# A nanobody against a helical patch of a YCII-related protein

A proline set in a helix is the most distinctive residue of this site on the target, a YCII-related domain-containing protein. Its ring offers a compact nonpolar surface, with leucines, alanines, acidic side chains and arginines nearby. The binder is a nanobody (VHH). All structures and binding outcomes here are computational estimates, and none has been measured.

Target sequence: MFVLELSYTAPLEAVDALLPDHVAWLDGLYEQGVFLASGRKEPREGGVILAVAGDRARIEEITAGDPFVRAGVCAYRVTEFVATKTAPGLERYRETLG

Starting nanobody: EVQLVESGGGLVQAGGSLRLSCAASGSLSNIFSTGWYRQAPGKQRVVVASIRGDGTINYSNSVKGRFTISRDNAKNTVYLQMNSLKPEDTAVYYCWLIDENDKVYWGQGTQVTVSS

In silico complex, binder last:
């Protein structure tokens, strides 16, 4: 499982102008079952996406396709973790240590 | 459901002006941001201008100083005043709106053609 932390590198006005393309990109990855949840950071300096499918190479390829990255208005940090514990109702996402 | 209707496109000579309007109707939550993209023939759509709910404005470098975005909150309408038009401004202009829940709405597009 991956945490995709995105940090804005441009003024919010420039970021918000690209939101329509960014949201379309998010919707595509939700439809593919790659993304589980996402939202804005508080304070609003970027966003966080929880990815539940793919390996690191695929996830890095996906982030490179973000319109925010293509326009140079954000950067990603990708953290992989093993989700050995989940809330009730999310057991299908539970992972095991090898 | 929110619907966006663009108007004001057309054919104009270089150096001329047009004013685009985009009226929003339906059950509209608070607007987070709204603006205009354009798509020239055979090109990807690109940013033109946007205005946030707090009134902060962004322009692409290619239109800065020539185009002005504005809002009439009472009419739920956003405008794009386009002055000093160039043949390079020829495109389909799409208005868009994002509500406070990050839901994106698009207009159908209005053609702007600038002849030399």
């Amino acid at each position: 499982m991956f945490v995709l932390e995105l940090s804005y590198t441009a003024p919010l006005e420039a970021v918000d102008a690209l939101l329509p393309d960014h949201v379309a990109w998010l919707d595509g990855l939700y439809e593919q079952g790659v993304f589980l949840a996402s939202g804005r950071k508080e304070p609003r300096e970027g966003g966080v996406i929880l990815a539940v499918a793919g390996d690191r190479a695929r996830i890095e390829e996906i982030t490179a396709g973000d319109p925010f990255v293509r326009a140079g208005v954000c950067a990603y940090r990708v953290t992989e973790f093993v989700a050995t514990k989940t809330a009730p109702g999310l057991e299908r996402y539970r992972e095991t240590l090898g | 459901e929110v619907q966006l209707v663009e108007s004001g496109g057309g054919l104009v000579q270089a150096g001329g002006s047009l004013r685009l309007s985009c009226a929003a109707s339906g059950s509209l939550s608070n607007i987070f941001s709204t603006g205009w993209y354009r798509q020239a023939p055979g090109k990807q759509r690109v940013v033109v201008a946007s205005i946030r709910g707090d009134g902060t404005i962004n322009y692409s470098n290619s239109v800065k100083g020539r185009f002005t975005i504005s809002r009439d909150n009472a009419k739920n309408t956003v405008y794009l005043q386009m002055n000093s038009l160039k043949p390079e401004d020829t495109a389909v202009y799409y208005c868009w709106l994002i509500d406070e829940n990050d839901k994106v709405y698009w207009g159908q597009g209005t053609q702007v053609t600038v002849s030399s």

Residues are numbered sequentially along each chain, with no antibody numbering scheme, and the proline is the target's P20. Each variant makes one swap in the reference, meaning the best design so far, and is compared with it.

## CDR3 beside the proline

In the binder's CDR3, V104 rests against the target's P20 and V23. True or false: V104S strengthens predicted binding to the target?

Prediction: False; modelled binding gets weaker. The variant has no reliable pose, so its contacts are unknown. Serine is smaller and more polar than valine, and probably covers this nonpolar patch less well.

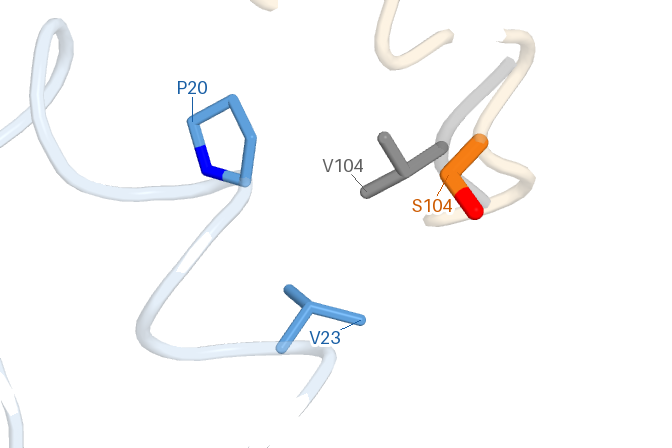
V104S laid onto the reference pose, with the old side chain in gray, the new one in orange and target residues P20 and V23 in blue. Throughout, dashed lines are the polar contacts of just the one model drawn; the text follows the consensus of the predictions, so the two can differ.

Threonine has nearly the shape of the valine that meets the target's P20 and V23. How would binding shift if the binder took on V104T?

Prediction: It would likely weaken a great deal. The complex cannot be modelled with confidence. Threonine trades a methyl group for a hydroxyl, which suggests that shape is not enough without nonpolar character. No contacts are available to explain why it fares worse than serine.

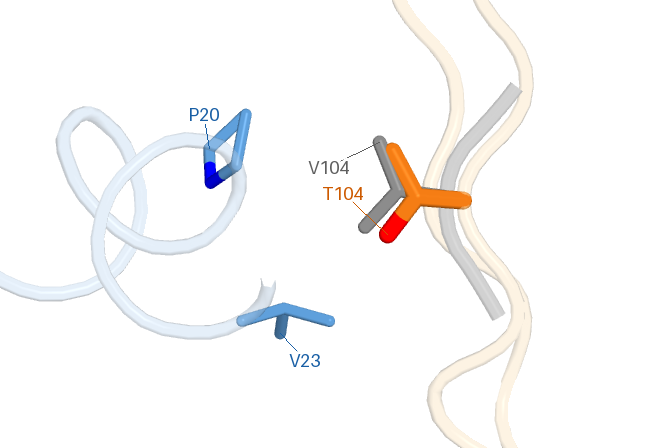
V104T overlaid on the reference pose, beside target residues P20 and V23.

V104W replaces the same binder valine, next to the target's P20 and V23, with a large aromatic side chain. In terms of binding, is this variant an improvement or a regression over the reference?

Prediction: A large regression, as computed. No dependable pose emerges. Tryptophan is hydrophobic but may be too bulky here, so the position appears to need a side chain both small and nonpolar. V104 stays.

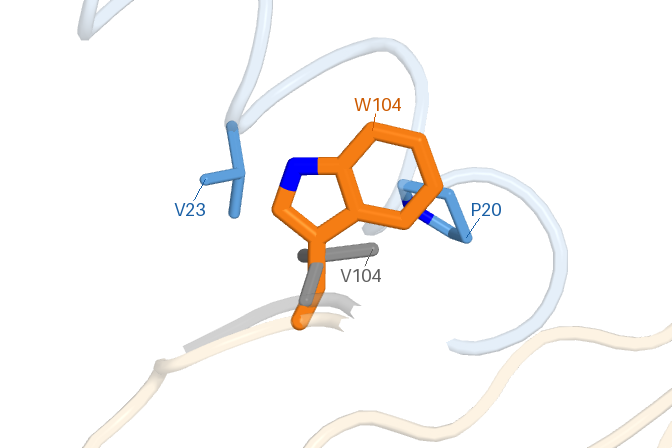
V104W placed on the reference pose, with target residues P20 and V23.

## CDR1 and CDR2 around the target's D16

The binder's S33, in CDR1, only grazes the target's D16. Would S33K, which brings a positive charge near that aspartate, help or hurt the interaction?

Prediction: Hurt, and the expected loss is large. The variant's placement is too uncertain to show contacts. Opposite charges pair well only when geometry allows, and a long lysine may not fit where serine does.

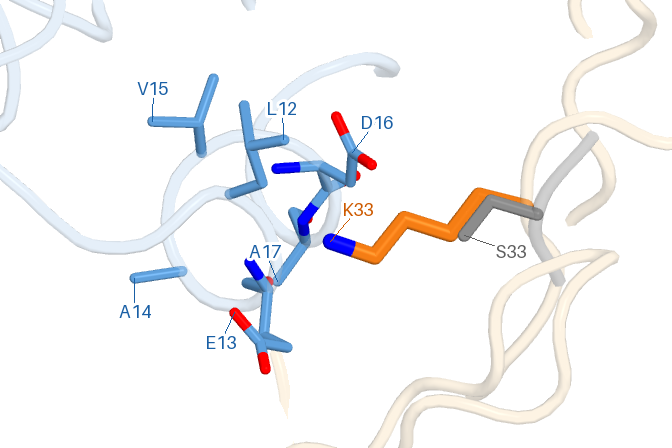
S33K laid onto the reference pose, along target residues L12 through A17.

In CDR2, the binder's R52 lies against the target's D16 and forms a salt bridge with it, but also sits near the like charge of the target's R44. How does R52Y look for binding?

Prediction: Poor; modelled binding deteriorates sharply. No trustworthy pose is found. Tyrosine cannot form a salt bridge, and that loss probably outweighs any relief from repulsion. The starting design remains the reference.

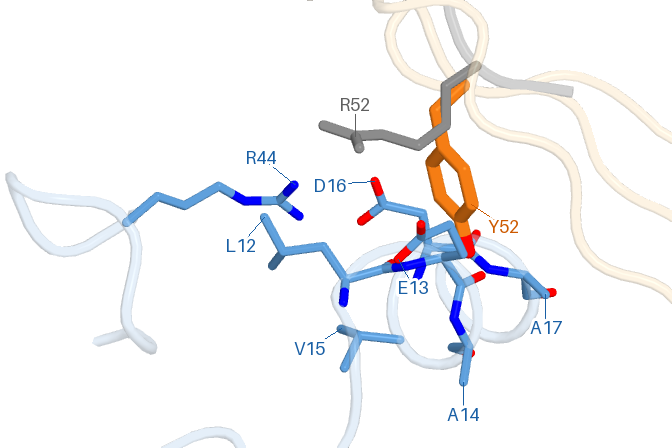
R52Y overlaid on the reference pose, with target residues L12 through A17 and R44.

## CDR3 along the target helix

The binder's I98 sits against the target's L19 and P20, and I98V shortens it by one carbon. Would the nanobody bind better or worse after this swap?

Prediction: Better, by the computed estimate. V98 still meets L19 and P20, and elsewhere the binder's R52 gains contact with the target's L12. The smaller side chain may let the nanobody settle more snugly along the helix while keeping its nonpolar packing. I98V is carried forward into the new reference.

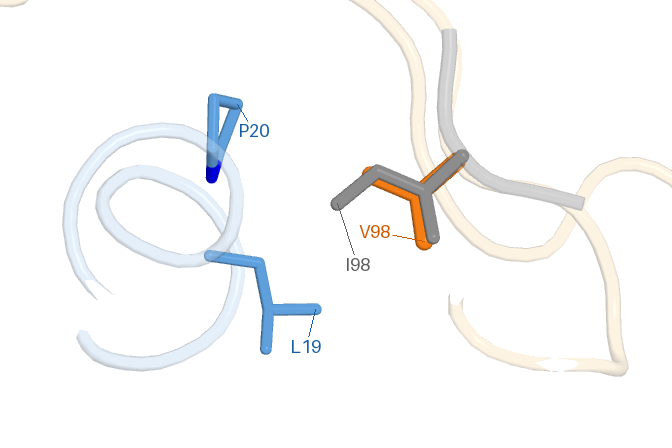
I98V beside target residues L19 and P20.

The binder's D102, also in CDR3, forms a salt bridge with the target's R40. True or false: D102E, which keeps the charge on a longer side chain, strengthens binding?

Prediction: False; expected binding is essentially unchanged. E102 loses the salt bridge and only brushes the target's V23, while the binder's T56 picks up contact with the target's E13. Either the bridge contributes little or the other contact offsets its loss. The reference keeps D102.

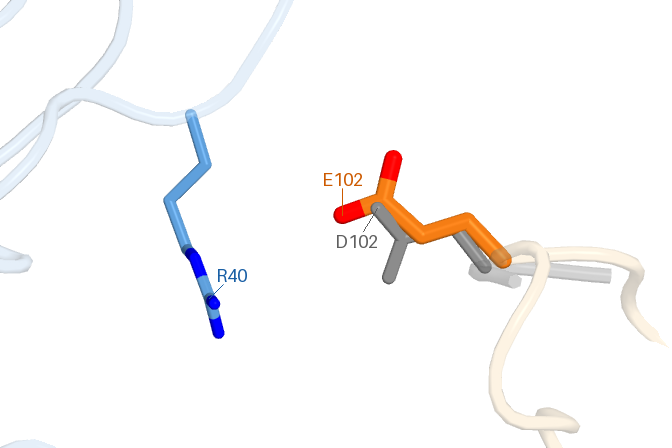
D102E with target residue R40.

Next along CDR3, the binder's K103 has no stable contact with the target. How would binding shift with K103N, which makes this side chain shorter and neutral?

Prediction: It would likely weaken. N103 makes no lasting contact either. The binder's T56 gains contact with the target's E13, while its R52 loses touch with the target's L12. The contacts do not clearly explain the result, though an indirect effect on loop shape or overall charge is possible. K103 is retained.

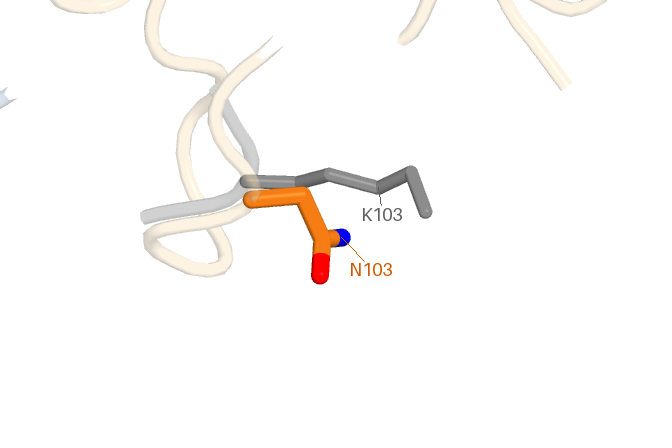
K103N, with no target residue near enough to be drawn.

At the base of CDR3, the binder's W96 lies against the target's A17 and P20 in the reference. For binding, is the W96Y variant an improvement or a regression?

Prediction: A regression in modelled binding. Y96 reaches P20 but no longer A17. The binder's framework also loses the salt bridge from its R45 to the target's D21, and the contact between its V47 and the target's L18. Tryptophan's broader ring system probably helps seat the helix against this whole face of the nanobody, and it stays in the reference.

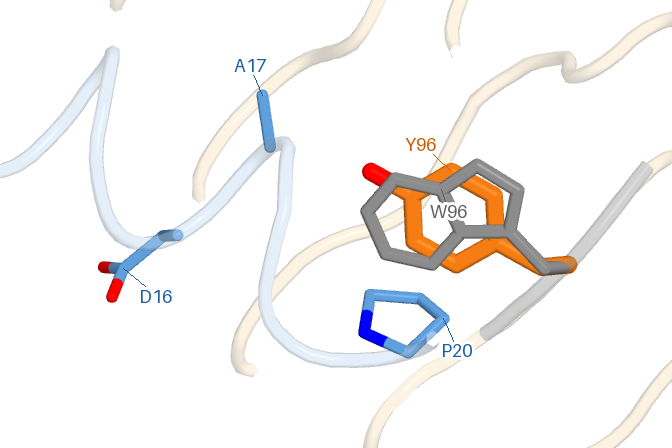
W96Y with target residues D16, A17 and P20.

The binder's V98 touches the target's L19 and P20. Would V98M, which introduces a longer and more flexible nonpolar side chain, help or hurt the interaction?

Prediction: It is expected to hurt. M98 keeps L19 but loses P20. The binder's F32 also parts from the target's R44, and its R52 from the target's L12 and E13. Since valine outperforms both isoleucine and methionine, extra length here plausibly nudges the other loops away from the target. V98 stays.

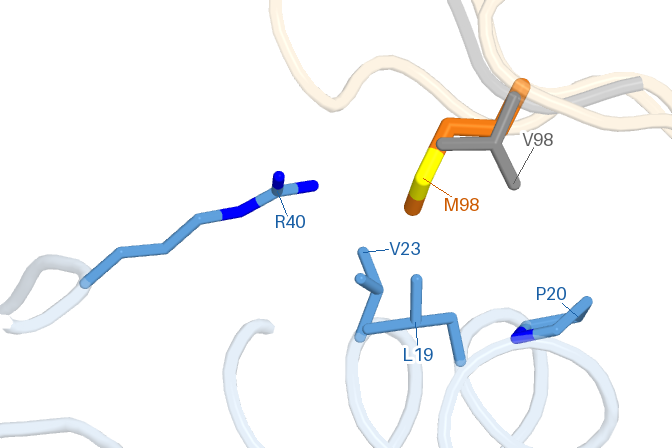
V98M among target residues L19, P20, V23 and R40.

## CDR1 and the rim of the interface

Back in CDR1, S33Y puts a tyrosine in place of the binder serine that skims the target's D16. How does this swap look for binding?

Prediction: Poor; computed binding falls steeply. The variant has no pose firm enough to read contacts from. As with lysine, the likely trouble is a large side chain in a small space beside the helix.

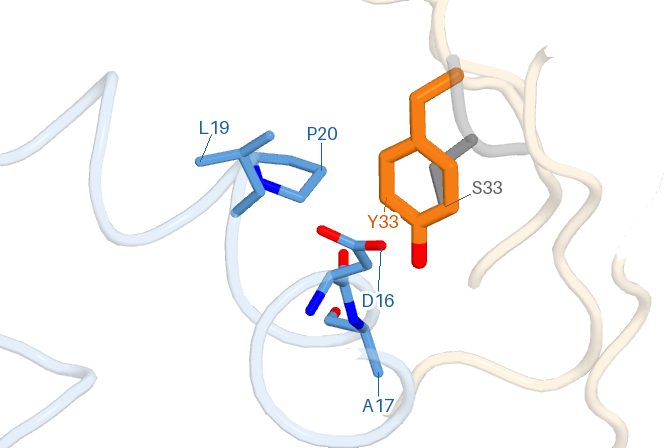
S33Y with target residues D16, A17, L19 and P20.

D102L removes the charge that pairs the binder's D102 with the target's R40 and supplies a nonpolar side chain. Would the nanobody bind better or worse afterward?

Prediction: Neither; binding is expected to be similar. L102 makes only glancing contact with the target's L19 and V23. Both glutamate and leucine give up the salt bridge at no clear cost, which suggests that it adds little, as is common for ion pairs exposed to water. The swap is not carried forward.

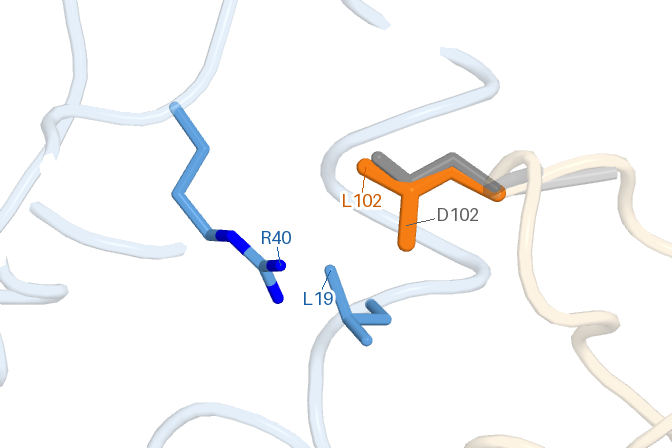
D102L beside target residues L19 and R40.

Histidine has a smaller ring than tyrosine, and the binder's S33 has only faint contact with the target's D16. True or false: S33H strengthens binding?

Prediction: False; predicted binding gets much weaker. The nanobody cannot be placed reliably on the target. Lysine, tyrosine and histidine differ in chemistry but are all much larger than serine, so crowding is the simplest shared explanation.

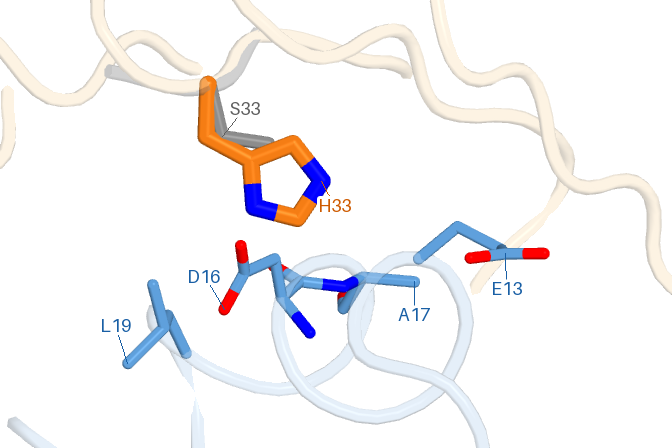
S33H laid onto the reference pose, with target residues E13, D16, A17 and L19.

In CDR2, the binder's I57 scarcely reaches the target's E13. How would binding shift if the binder took on the polar swap I57N?

Prediction: It would probably not shift. N57 touches E13 just as lightly, and the binder's V47 loses contact with the target's L18 without an evident penalty. Position 57 seems too peripheral for this change in polarity to matter. The reference is unchanged.

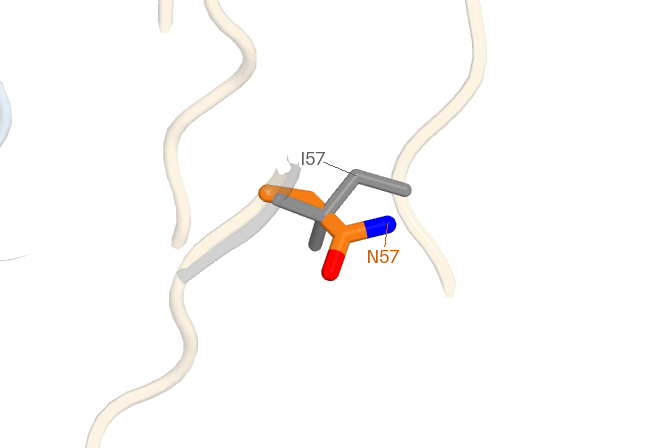
I57N, with no target residue close enough to appear.

## The side chains facing the target's D16

S33V exchanges the binder serine that grazes the target's D16 for a branched, nonpolar residue. In terms of binding, is this variant an improvement or a regression over the reference?

Prediction: An improvement in computed binding. V33 now packs against D16. Valine is only a little larger than serine, so it probably fills a gap that cannot hold lysine, tyrosine or histidine. Even a charged residue such as aspartate has carbon atoms for a nonpolar neighbour to rest on. S33V joins I98V in the reference.

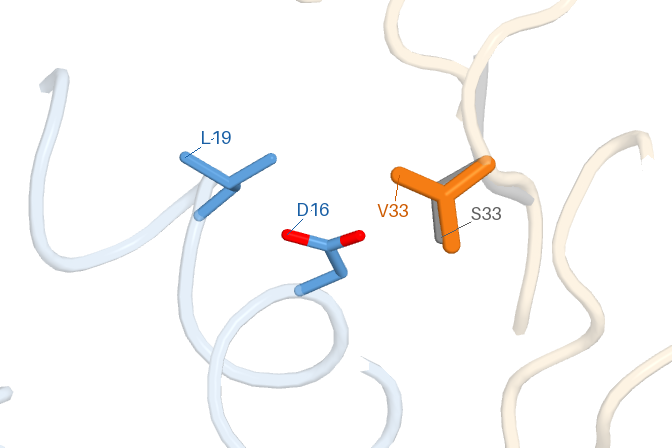
S33V beside target residues D16 and L19.

In this reference the binder's R52 lies along the target's L12, E13 and D16, forming a salt bridge with D16 while remaining close to the target's R44. Would R52L help or hurt the interaction?

Prediction: Hurt; modelled binding is far weaker. No credible pose is obtained. Leucine is nonpolar like the stem of arginine, but lacks its reach and charge. With tyrosine also faring badly, the bridge to D16 appears important, although neither swap separates charge from shape. R52 stays.

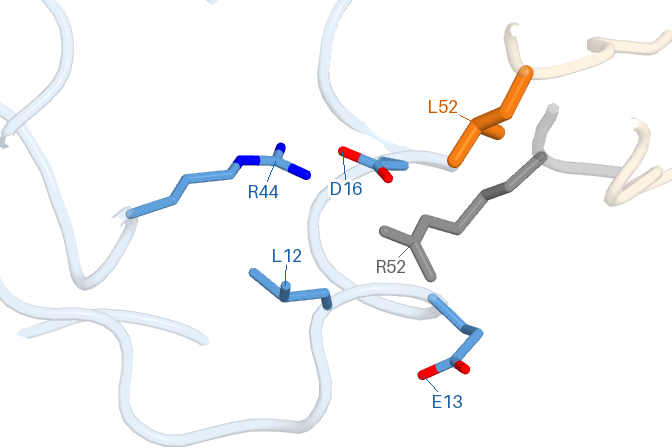
R52L overlaid on the reference pose, with target residues L12, E13, D16 and R44.

## The whole interface

The best design carries S33V and I98V. Its predicted binding is far better than that of the starting nanobody, and its interface is modelled with moderate confidence.

Final nanobody: EVQLVESGGGLVQAGGSLRLSCAASGSLSNIFVTGWYRQAPGKQRVVVASIRGDGTINYSNSVKGRFTISRDNAKNTVYLQMNSLKPEDTAVYYCWLVDENDKVYWGQGTQVTVSS

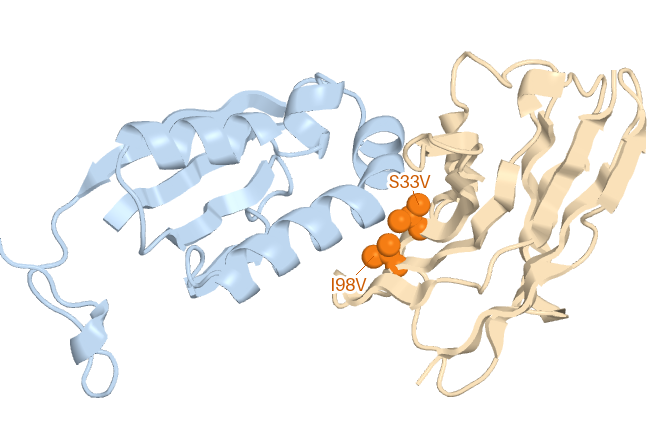
The final complex, with the target in pale blue, the binder in pale orange and the side chains changed by S33V and I98V as orange spheres.

The predictions favor close-fitting nonpolar cover around the target's P20. On the binder, that means tryptophan at 96 to span the target's A17 and P20, valine at 98 against L19 and P20, and valine at 104 against P20 and V23. The binder's framework residues Y37 and W106 also meet the proline, and Y37 hydrogen-bonds to the backbone of the target's A17. The binder's F32 covers the target's D16, L19, R40 and R44. These supporting aromatics are never swapped, so their importance is inferred from contacts alone.

Around the target's D16, the predictions favor arginine at binder position 52, despite the positive charge nearby, and a compact valine at 33. Binder positions 57 and 102 tolerate the swaps tried, whereas lysine is preferred to asparagine at 103 even without a steady contact. The predictions argue against long or ring-bearing side chains at 33, uncharged replacements at 52, a smaller ring at 96, extra length at 98, and polar or bulky residues at 104.